# Side-chain requirements of a minibinder against human Hikeshi

Human Hikeshi is the carrier that imports Hsp70 chaperones into the nucleus during heat stress. The site considered here combined residues from its strands with its amino terminus and neighbouring loops.

Target sequence: MFGCLVAGRLVQTAAQQVAEDKFVFDLPDYESINHVVVFMLGTIPFPEGMGGSVYFSYPDSNGMPVWQLLGFVTNGKPSAIFKISGLKSGEGSQHPFGAMNIVRTPSVAQIGISVELLDSMAQQTPVGNAAVSSVDSFTQFTQKMLDNFYNFASSFAVSQAQMTPSPSEMFIPANVVLKWYENFQRRLAQNPLFW

Starting sequence of the 83-residue minibinder: SVFYLAEEIRPALEWVQRIYERAKKVLEQGDVEKALRALQIAYKWAKIALERAQELGLTELIEEAQELIQQIEELMEKIRESQ

The two are predicted to dock like this:
């Protein structure tokens, strides 16, 4: 359902479900991270009238999690780029994750996605430094992240002849990843705002 | 054209199953409204997962989604009848 991508790192597609409506990605060595991409993988959308509030959490000087609202992903805007470099010492936001605090090492941050009603999300205010506002910059950043995702996924492609037969194992043909990549690039080139 | 990834559907059904099991647990604790809300969310996602499995022709996942939808519908009906 969700993906989380940092430039120069492996894409994460297996969010930890911490509640029925809450999902988390771990970000090790978060102090080296400037931007995070949160996106819908594209097969399973939000239910009608719902979307995702996206939070960033880091440990404060006491090791306590500080949560900050970054922004939103929706079926109408299924991807977003967030700048987190200025948030590592910022003020906390109201958040729904307080009762689900997970003990972490001091160098690990989290991205939290809370599945919520669109009306509830409309009343929330993201931290002012998180959004990337330029369409041209967003398109270029998205292109670079798509190239990274393609290179990542292709590095794990294996021919069926190289594998021990296992009826429980599933494989992604490399051409499926390429086809998805080319189609998404074409859609961005035709309409940079289709997202 | 939009391409769907078949491998997203099984994890989505697993998420629906977790919501269903948690809703049963919440109901046992007496919070009927929270249980119904969780079941409504699970139902909506299960219907979407079913639609995607049908578009891809994934017979096993269609059957799994239909069974899960039926379980959710039956539990929601039992709750409404007991109020």
């Amino acid at each position: 359902m969700f993906g989380c991508l940092v430039a120069g790192r492996l894409v994460q597609t297996a969010a930890q479900q911490v509640a029925e409506d809450k999902f988390v990605f771990d970000l090790p060595d978060y102090e080296s991270i400037n931007h995070v991409v949160v996106f819908m993988l594209g097969t399973i959308p939000f239910p009608e009238g719902m979307g995702g509030s996206v939070y960033f959490s880091y440990p404060d000087s006491n090791g306590m999690p500080v949560w900050q609202l970054l922004g939103f992903v929706t079926n109408g805007k299924p991807s977003a780029i967030f700048k987190i470099s200025g948030l590592k010492s910022g003020e906390g936001s109201q958040h729904p994750f307080g009762a689900m605090n997970i003990v972490r090492t001091p160098s690990v941050a989290q991205i939290g996605i809370s599945v919520e009603l669109l009306d509830s999300m409309a009343q929330q205010t993201p931290v002012g430094n998180a959004a990337v506002s330029s369409v041209d910059s967003f398109t270029q950043f998205t292109q670079k992240m798509l190239d990274n995702f393609y290179n990542f996924a292709s590095s794990f492609a294996v021919s069926q002849a190289q594998m021990t037969p296992s009826p429980s194992e599933m494989f992604i043909p490399a051409n499926v990843v390429l086809k998805w990549y080319e189609n998404f690039q074409r859609r961005l080139a035709q309409n940079p705002l289709f997202w | 054209s939009v391409f769907y990834l078949a491998e997203e559907i099984r994890p989505a059904l697993e998420w629906v199953q977790r919501i269903y099991e948690r809703a049963k647990k919440v109901l046992e604790q007496g919070d009927v409204e929270k249980a119904l809300r969780a079941l409504q969310i699970a139902y909506k996602w299960a219907k979407i997962a079913l639609e995607r499995a049908q578009e891809l022709g994934l017979t096993e996942l269609i059957e799994e989604a239909q069974e899960l939808i039926q379980q959710i519908e039956e539990l929601m009906e039992k709750i409404r009848e007991s109020q």

The target's strands contributed Gln17, Val18, Ala19, Phe23, Met50 and Val115, while its loops supplied Met1, Thr13 to Ala15, Glu20, Asp21 and Leu41 to Pro47. The binder faced this surface with its first two helices. Each step mutated the incumbent, the best design up to that point, and was compared with it. All structures and rankings were computed predictions, and no affinity was measured.

## The surface around target Phe23

The first step changed tryptophan 15 to tyrosine on the binder's first helix, where the indole had rested against target Met1, Gln17 and Phe23. The variant ranked far better and became the incumbent. Tyrosine kept those contacts and added a hydrogen bond to the backbone of target Ala15, while binder Trp45 gained one to the backbone of target Pro45. The phenol probably suited this position because it combined aromatic packing with a hydroxyl able to reach the main chain.

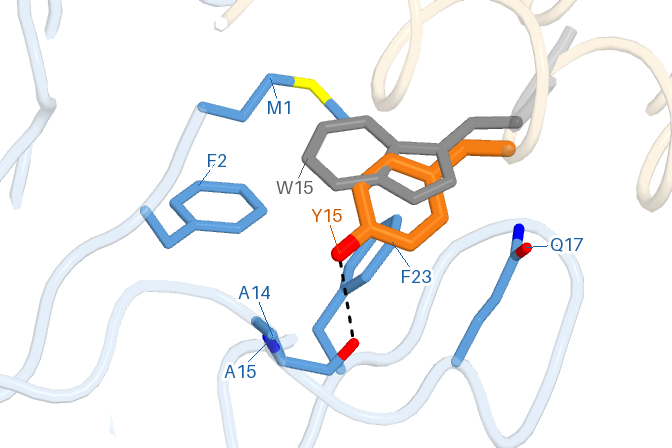
Tryptophan 15 to tyrosine, with the old side chain in gray, the new one in orange, and target residues including Met1, Ala15, Gln17 and Phe23 in blue. Only one of the repeated predictions is pictured each time, with dashes for its possible hydrogen bonds; some don't hold up in repeat predictions, and the text doesn't count them.

The second step combined tyrosine 15 to threonine with valine 26 to glutamine. Tyr15 held the contacts just described, whereas Val26, further along the same helix, had no consistent partner. This pair ranked far worse. Threonine still touched target Met1, Gln17 and Phe23 but lacked the bond to Ala15, and the glutamine only grazed target Glu20. Losing the ring and its reach was a plausible cause, although the mutations were not separated.

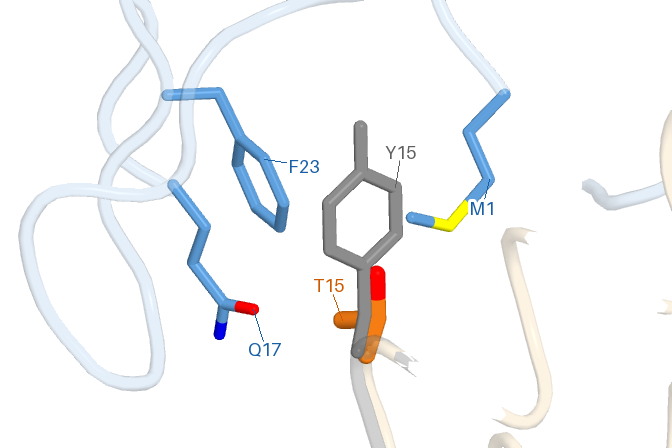
Tyrosine 15 to threonine beside target Met1, Gln17 and Phe23, with the old binder superimposed on the new pose.

## The target loop from Thr43 to Pro47

In the third step, tyrosine 4 to asparagine accompanied arginine 52 to proline. Both original residues lay against target Thr43, and Arg52, on the second helix, also hydrogen-bonded to its backbone. The combination was expected to hurt greatly. No reliable binding arrangement emerged, so new contacts could not be assigned. Proline cannot donate that bond and tends to disrupt helices, but the loss of Tyr4 may also have contributed.

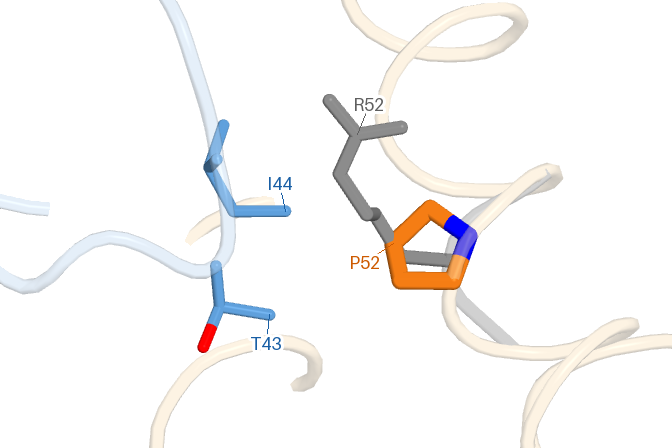
Arginine 52 to proline with target Thr43 and Ile44, the old binder overlaid on the new pose.

The fourth step changed only arginine 52 to leucine, again replacing a side chain that touched and bonded to target Thr43. It ranked far worse, and the binder could not be placed with confidence. Because leucine is comfortable in helices, the result suggested that arginine's long, hydrogen-bonding side chain itself mattered here.

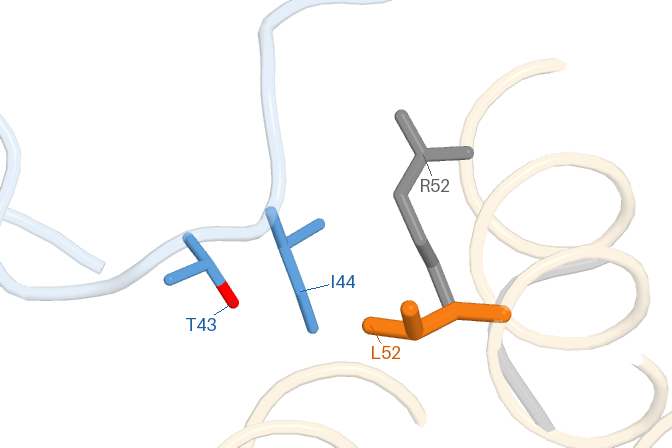
Arginine 52 to leucine with target Thr43 and Ile44, the old binder superimposed on the new pose.

The fifth step paired valine 26 to glutamine with lysine 44 to isoleucine. Val26 had no lasting contact, while Lys44 on the second helix leaned on target Pro47. The ranking was far worse, and the binder's position became uncertain. A branched isoleucine may have fitted less easily than the flexible lysine, but Gln26 had also appeared in the second step, and neither mutation could be blamed alone.

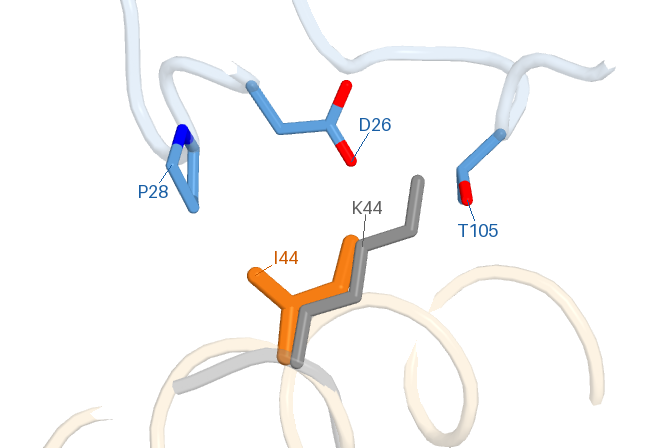
Lysine 44 to isoleucine with target Asp26, Pro28 and Thr105, the old binder overlaid on the new pose.

## Along the binder's first helix

The sixth step introduced proline 11 to arginine and valine 26 to arginine, at positions that had not steadily engaged the target. Together they were expected to help, and both were carried forward. Arg11 bonded to the backbone of target Thr13 and lay against Ala14, while Arg26 formed a salt bridge with target Glu20. Binder Glu8 gained contacts with target Met1 and Ile44, although binder Tyr4 and Leu5 released Thr43. The long arginines probably reached partners unavailable to shorter residues, and removing proline may have steadied the helix. Their separate contributions remained unknown.

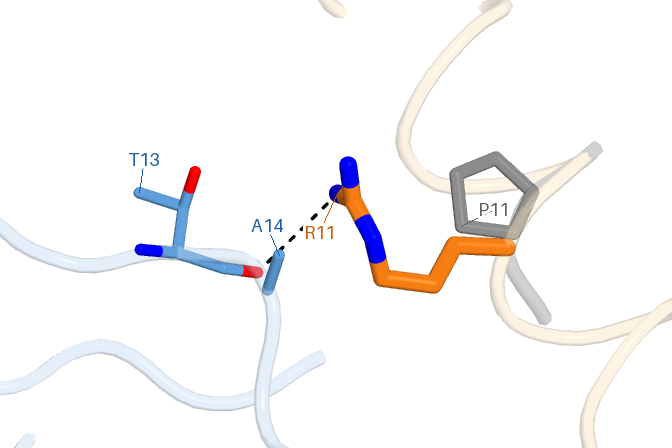
Proline 11 to arginine beside target Thr13 and Ala14.

The seventh step combined arginine 11 to proline with alanine 12 to methionine. Arg11 had engaged target Thr13 and Ala14, and Ala12 had sat against target Met1 and Ile44. The variant ranked far worse and yielded no dependable model of the complex. Since earlier designs had docked with Pro11, crowding by methionine was a reasonable suspicion, alongside the lost arginine contacts.

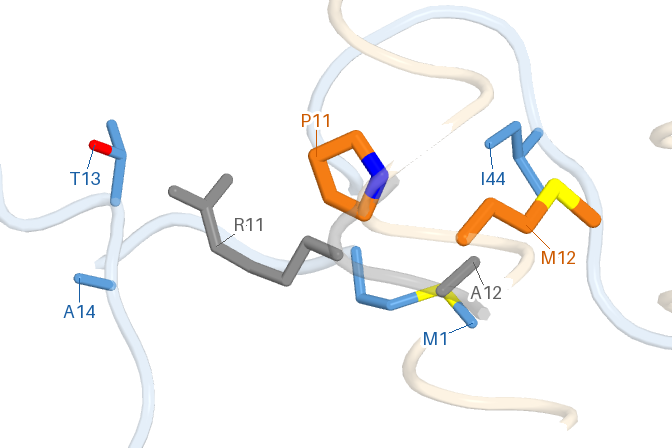
Alanine 12 to methionine and arginine 11 to proline, with target Met1, Thr13, Ala14 and Ile44.

The eighth step changed glutamate 8 to methionine. The glutamate had hydrogen-bonded to the backbones of target Met1, Thr43 and Ile44 and to the Thr43 side chain, while packing against these residues and target Leu41. This mutation was expected to hurt severely. Methionine retained only the packing against target Leu41 and Thr43. Its similar length apparently could not compensate for a carboxylate that accepted hydrogen bonds from the loop and terminus.

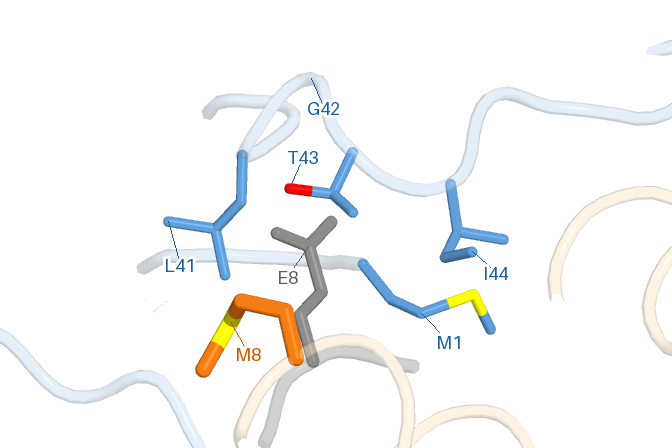
Glutamate 8 to methionine among target Met1, Leu41, Gly42, Thr43 and Ile44.

## The second helix near target Glu20 and Met50

The ninth step changed the binder's isoleucine 41 to tyrosine, where it had touched target Met50. The ranking was essentially unchanged, and the incumbent stayed. Tyrosine contacted target Glu20, Asp21 and Met50 and bonded to the Glu20 backbone, and binder Ser1 reached target Phe171. However, binder Arg11 lost its bond to target Thr13, and binder Arg22 and Trp45 lost contact with target Glu20 and Phe23, respectively. These gains and losses may have cancelled.

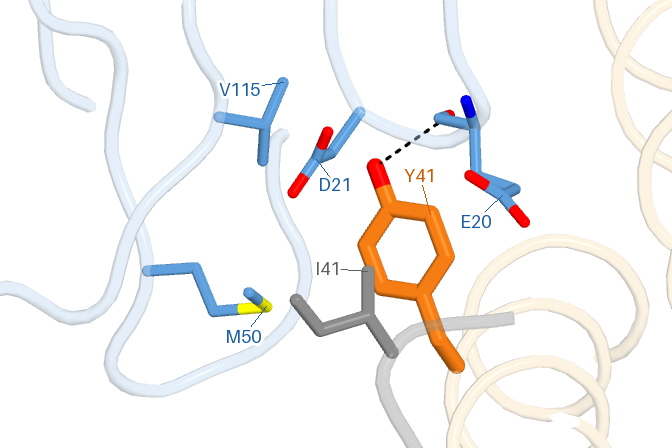
Isoleucine 41 to tyrosine beside target Glu20, Asp21, Met50 and Val115.

In the tenth step, arginine 11 to proline came with alanine 38 to aspartate. Arg11 had contacted target Thr13 and Ala14, and Ala38 had rested against target Glu20. The pair ranked far worse, leaving no trustworthy placement. An aspartate beside that glutamate would probably have been repelled, though its effect could not be separated from the removal of Arg11.

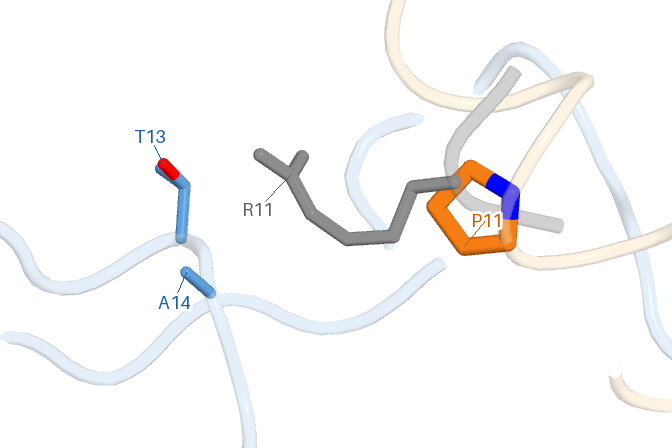
Arginine 11 to proline with target Thr13 and Ala14.

The eleventh step changed isoleucine 41 to leucine, again at the binder's contact with target Met50. This variant ranked better and became the incumbent. Leucine kept Met50 and also reached target Asp21. Moving the branch further from the backbone probably improved the fit without the contact losses that accompanied tyrosine, and leucine's greater preference for helices may have contributed.

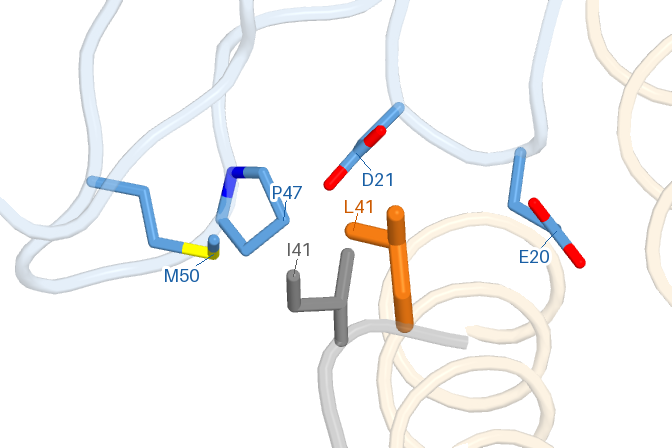
Isoleucine 41 to leucine beside target Glu20, Asp21, Pro47 and Met50.

## Around the target's amino terminus

The twelfth step joined tyrosine 15 to glutamine with isoleucine 19 to asparagine. Tyr15 had covered target Met1, Gln17 and Phe23 and bonded to Ala15, while Ile19, a helical turn away, touched target Glu20. These mutations were expected to hurt substantially. Glutamine kept target Gln17 and Phe23 but lost Met1 and Ala15, and binder Glu8 and Ala12 also stopped packing against Met1. Asparagine added hydrogen bonds to target Gln17 and the Glu20 backbone. The new polar contacts apparently could not replace the tyrosine's contribution, although either mutation might have been costly.

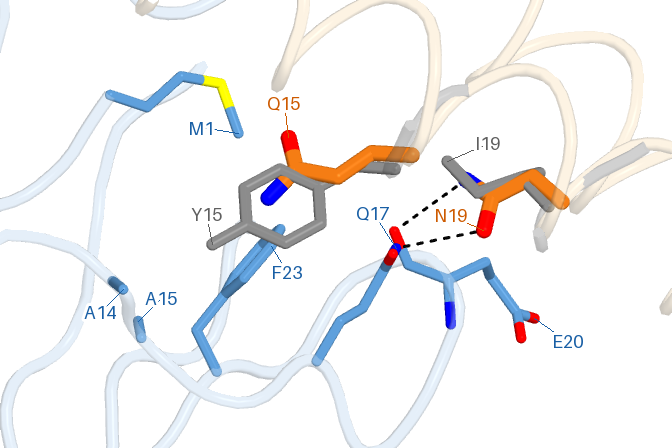
Tyrosine 15 to glutamine and isoleucine 19 to asparagine, with target residues including Met1, Ala15, Gln17, Glu20 and Phe23.

The thirteenth step changed glutamate 8 to valine, replacing the hydrogen-bonding partner of target Met1, Thr43 and Ile44. It ranked worse. Valine touched only target Leu41 and Thr43, and the binder's own Leu41 shifted from target Met50 to Pro47. As with methionine, the missing carboxylate was the likely cause; the contacts did not explain why valine cost less.

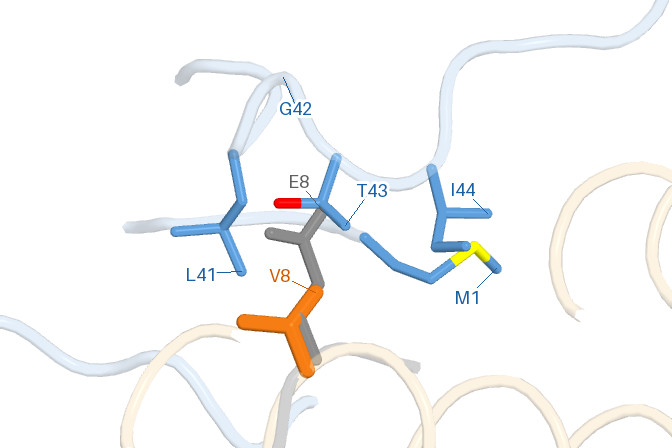
Glutamate 8 to valine among target Met1, Leu41, Gly42, Thr43 and Ile44.

The fourteenth step combined alanine 12 to tyrosine with lysine 44 to tryptophan. Ala12 had adjoined target Met1 and Ile44, and Lys44 had met target Pro47. The result ranked far worse. Both replacements kept those partners, with tyrosine adding a bond to the target's Ile44 backbone and tryptophan reaching its Met50 and Leu117. Binder Glu8, however, lost its hold on target Met1 and Leu41. Added bulk may have displaced this glutamate, but the responsible mutation was not isolated.

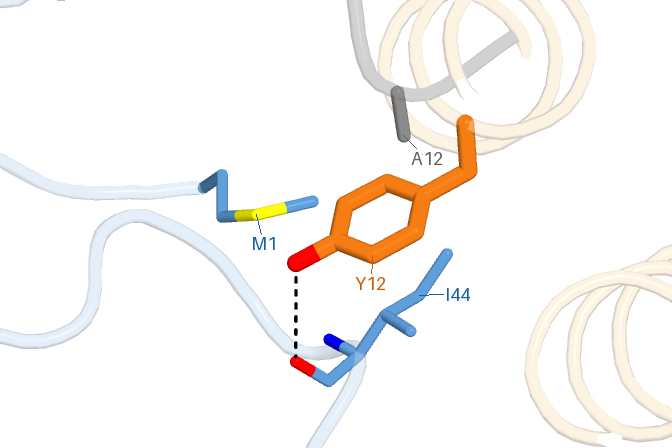
Alanine 12 to tyrosine beside target Met1 and Ile44.

## The interface as a whole

The best design came from the eleventh step. It carried proline 11 to arginine, tryptophan 15 to tyrosine, valine 26 to arginine and isoleucine 41 to leucine, and it ranked far better than the start, with a confidently predicted interface.

Final sequence: SVFYLAEEIRRALEYVQRIYERAKKRLEQGDVEKALRALQLAYKWAKIALERAQELGLTELIEEAQELIQQIEELMEKIRESQ

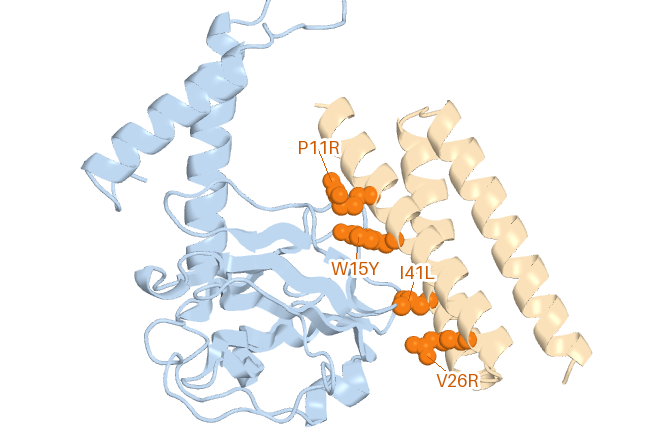
The final complex, with the target in pale blue, the binder in pale orange and side chains differing from the start as orange spheres.

The predictions favored a binder that hydrogen-bonded to the target's backbone around a nonpolar centre. Single mutations gave the clearest support for glutamate at position 8 and arginine at 52 against the target's Thr43 loop, tyrosine at 15 between its Ala15 and Phe23, and leucine at 41 beside its Met50. Arginines at 11 and 26 were favored as a pair, reaching target Thr13 and Glu20. Binder Trp45 covered target Met1, Phe23, Pro47 and Val115, but was never varied.

The predictions disfavored the nonpolar replacements tried at binder positions 8 and 52. Paired mutations argued more tentatively against bulk at 12, nonaromatic polar residues at 15, an acid at 38, hydrophobic replacements for Lys44 and proline within the contacting helices. Additional contacts did not by themselves ensure a better ranking, particularly when existing bonds to the target's backbone were lost.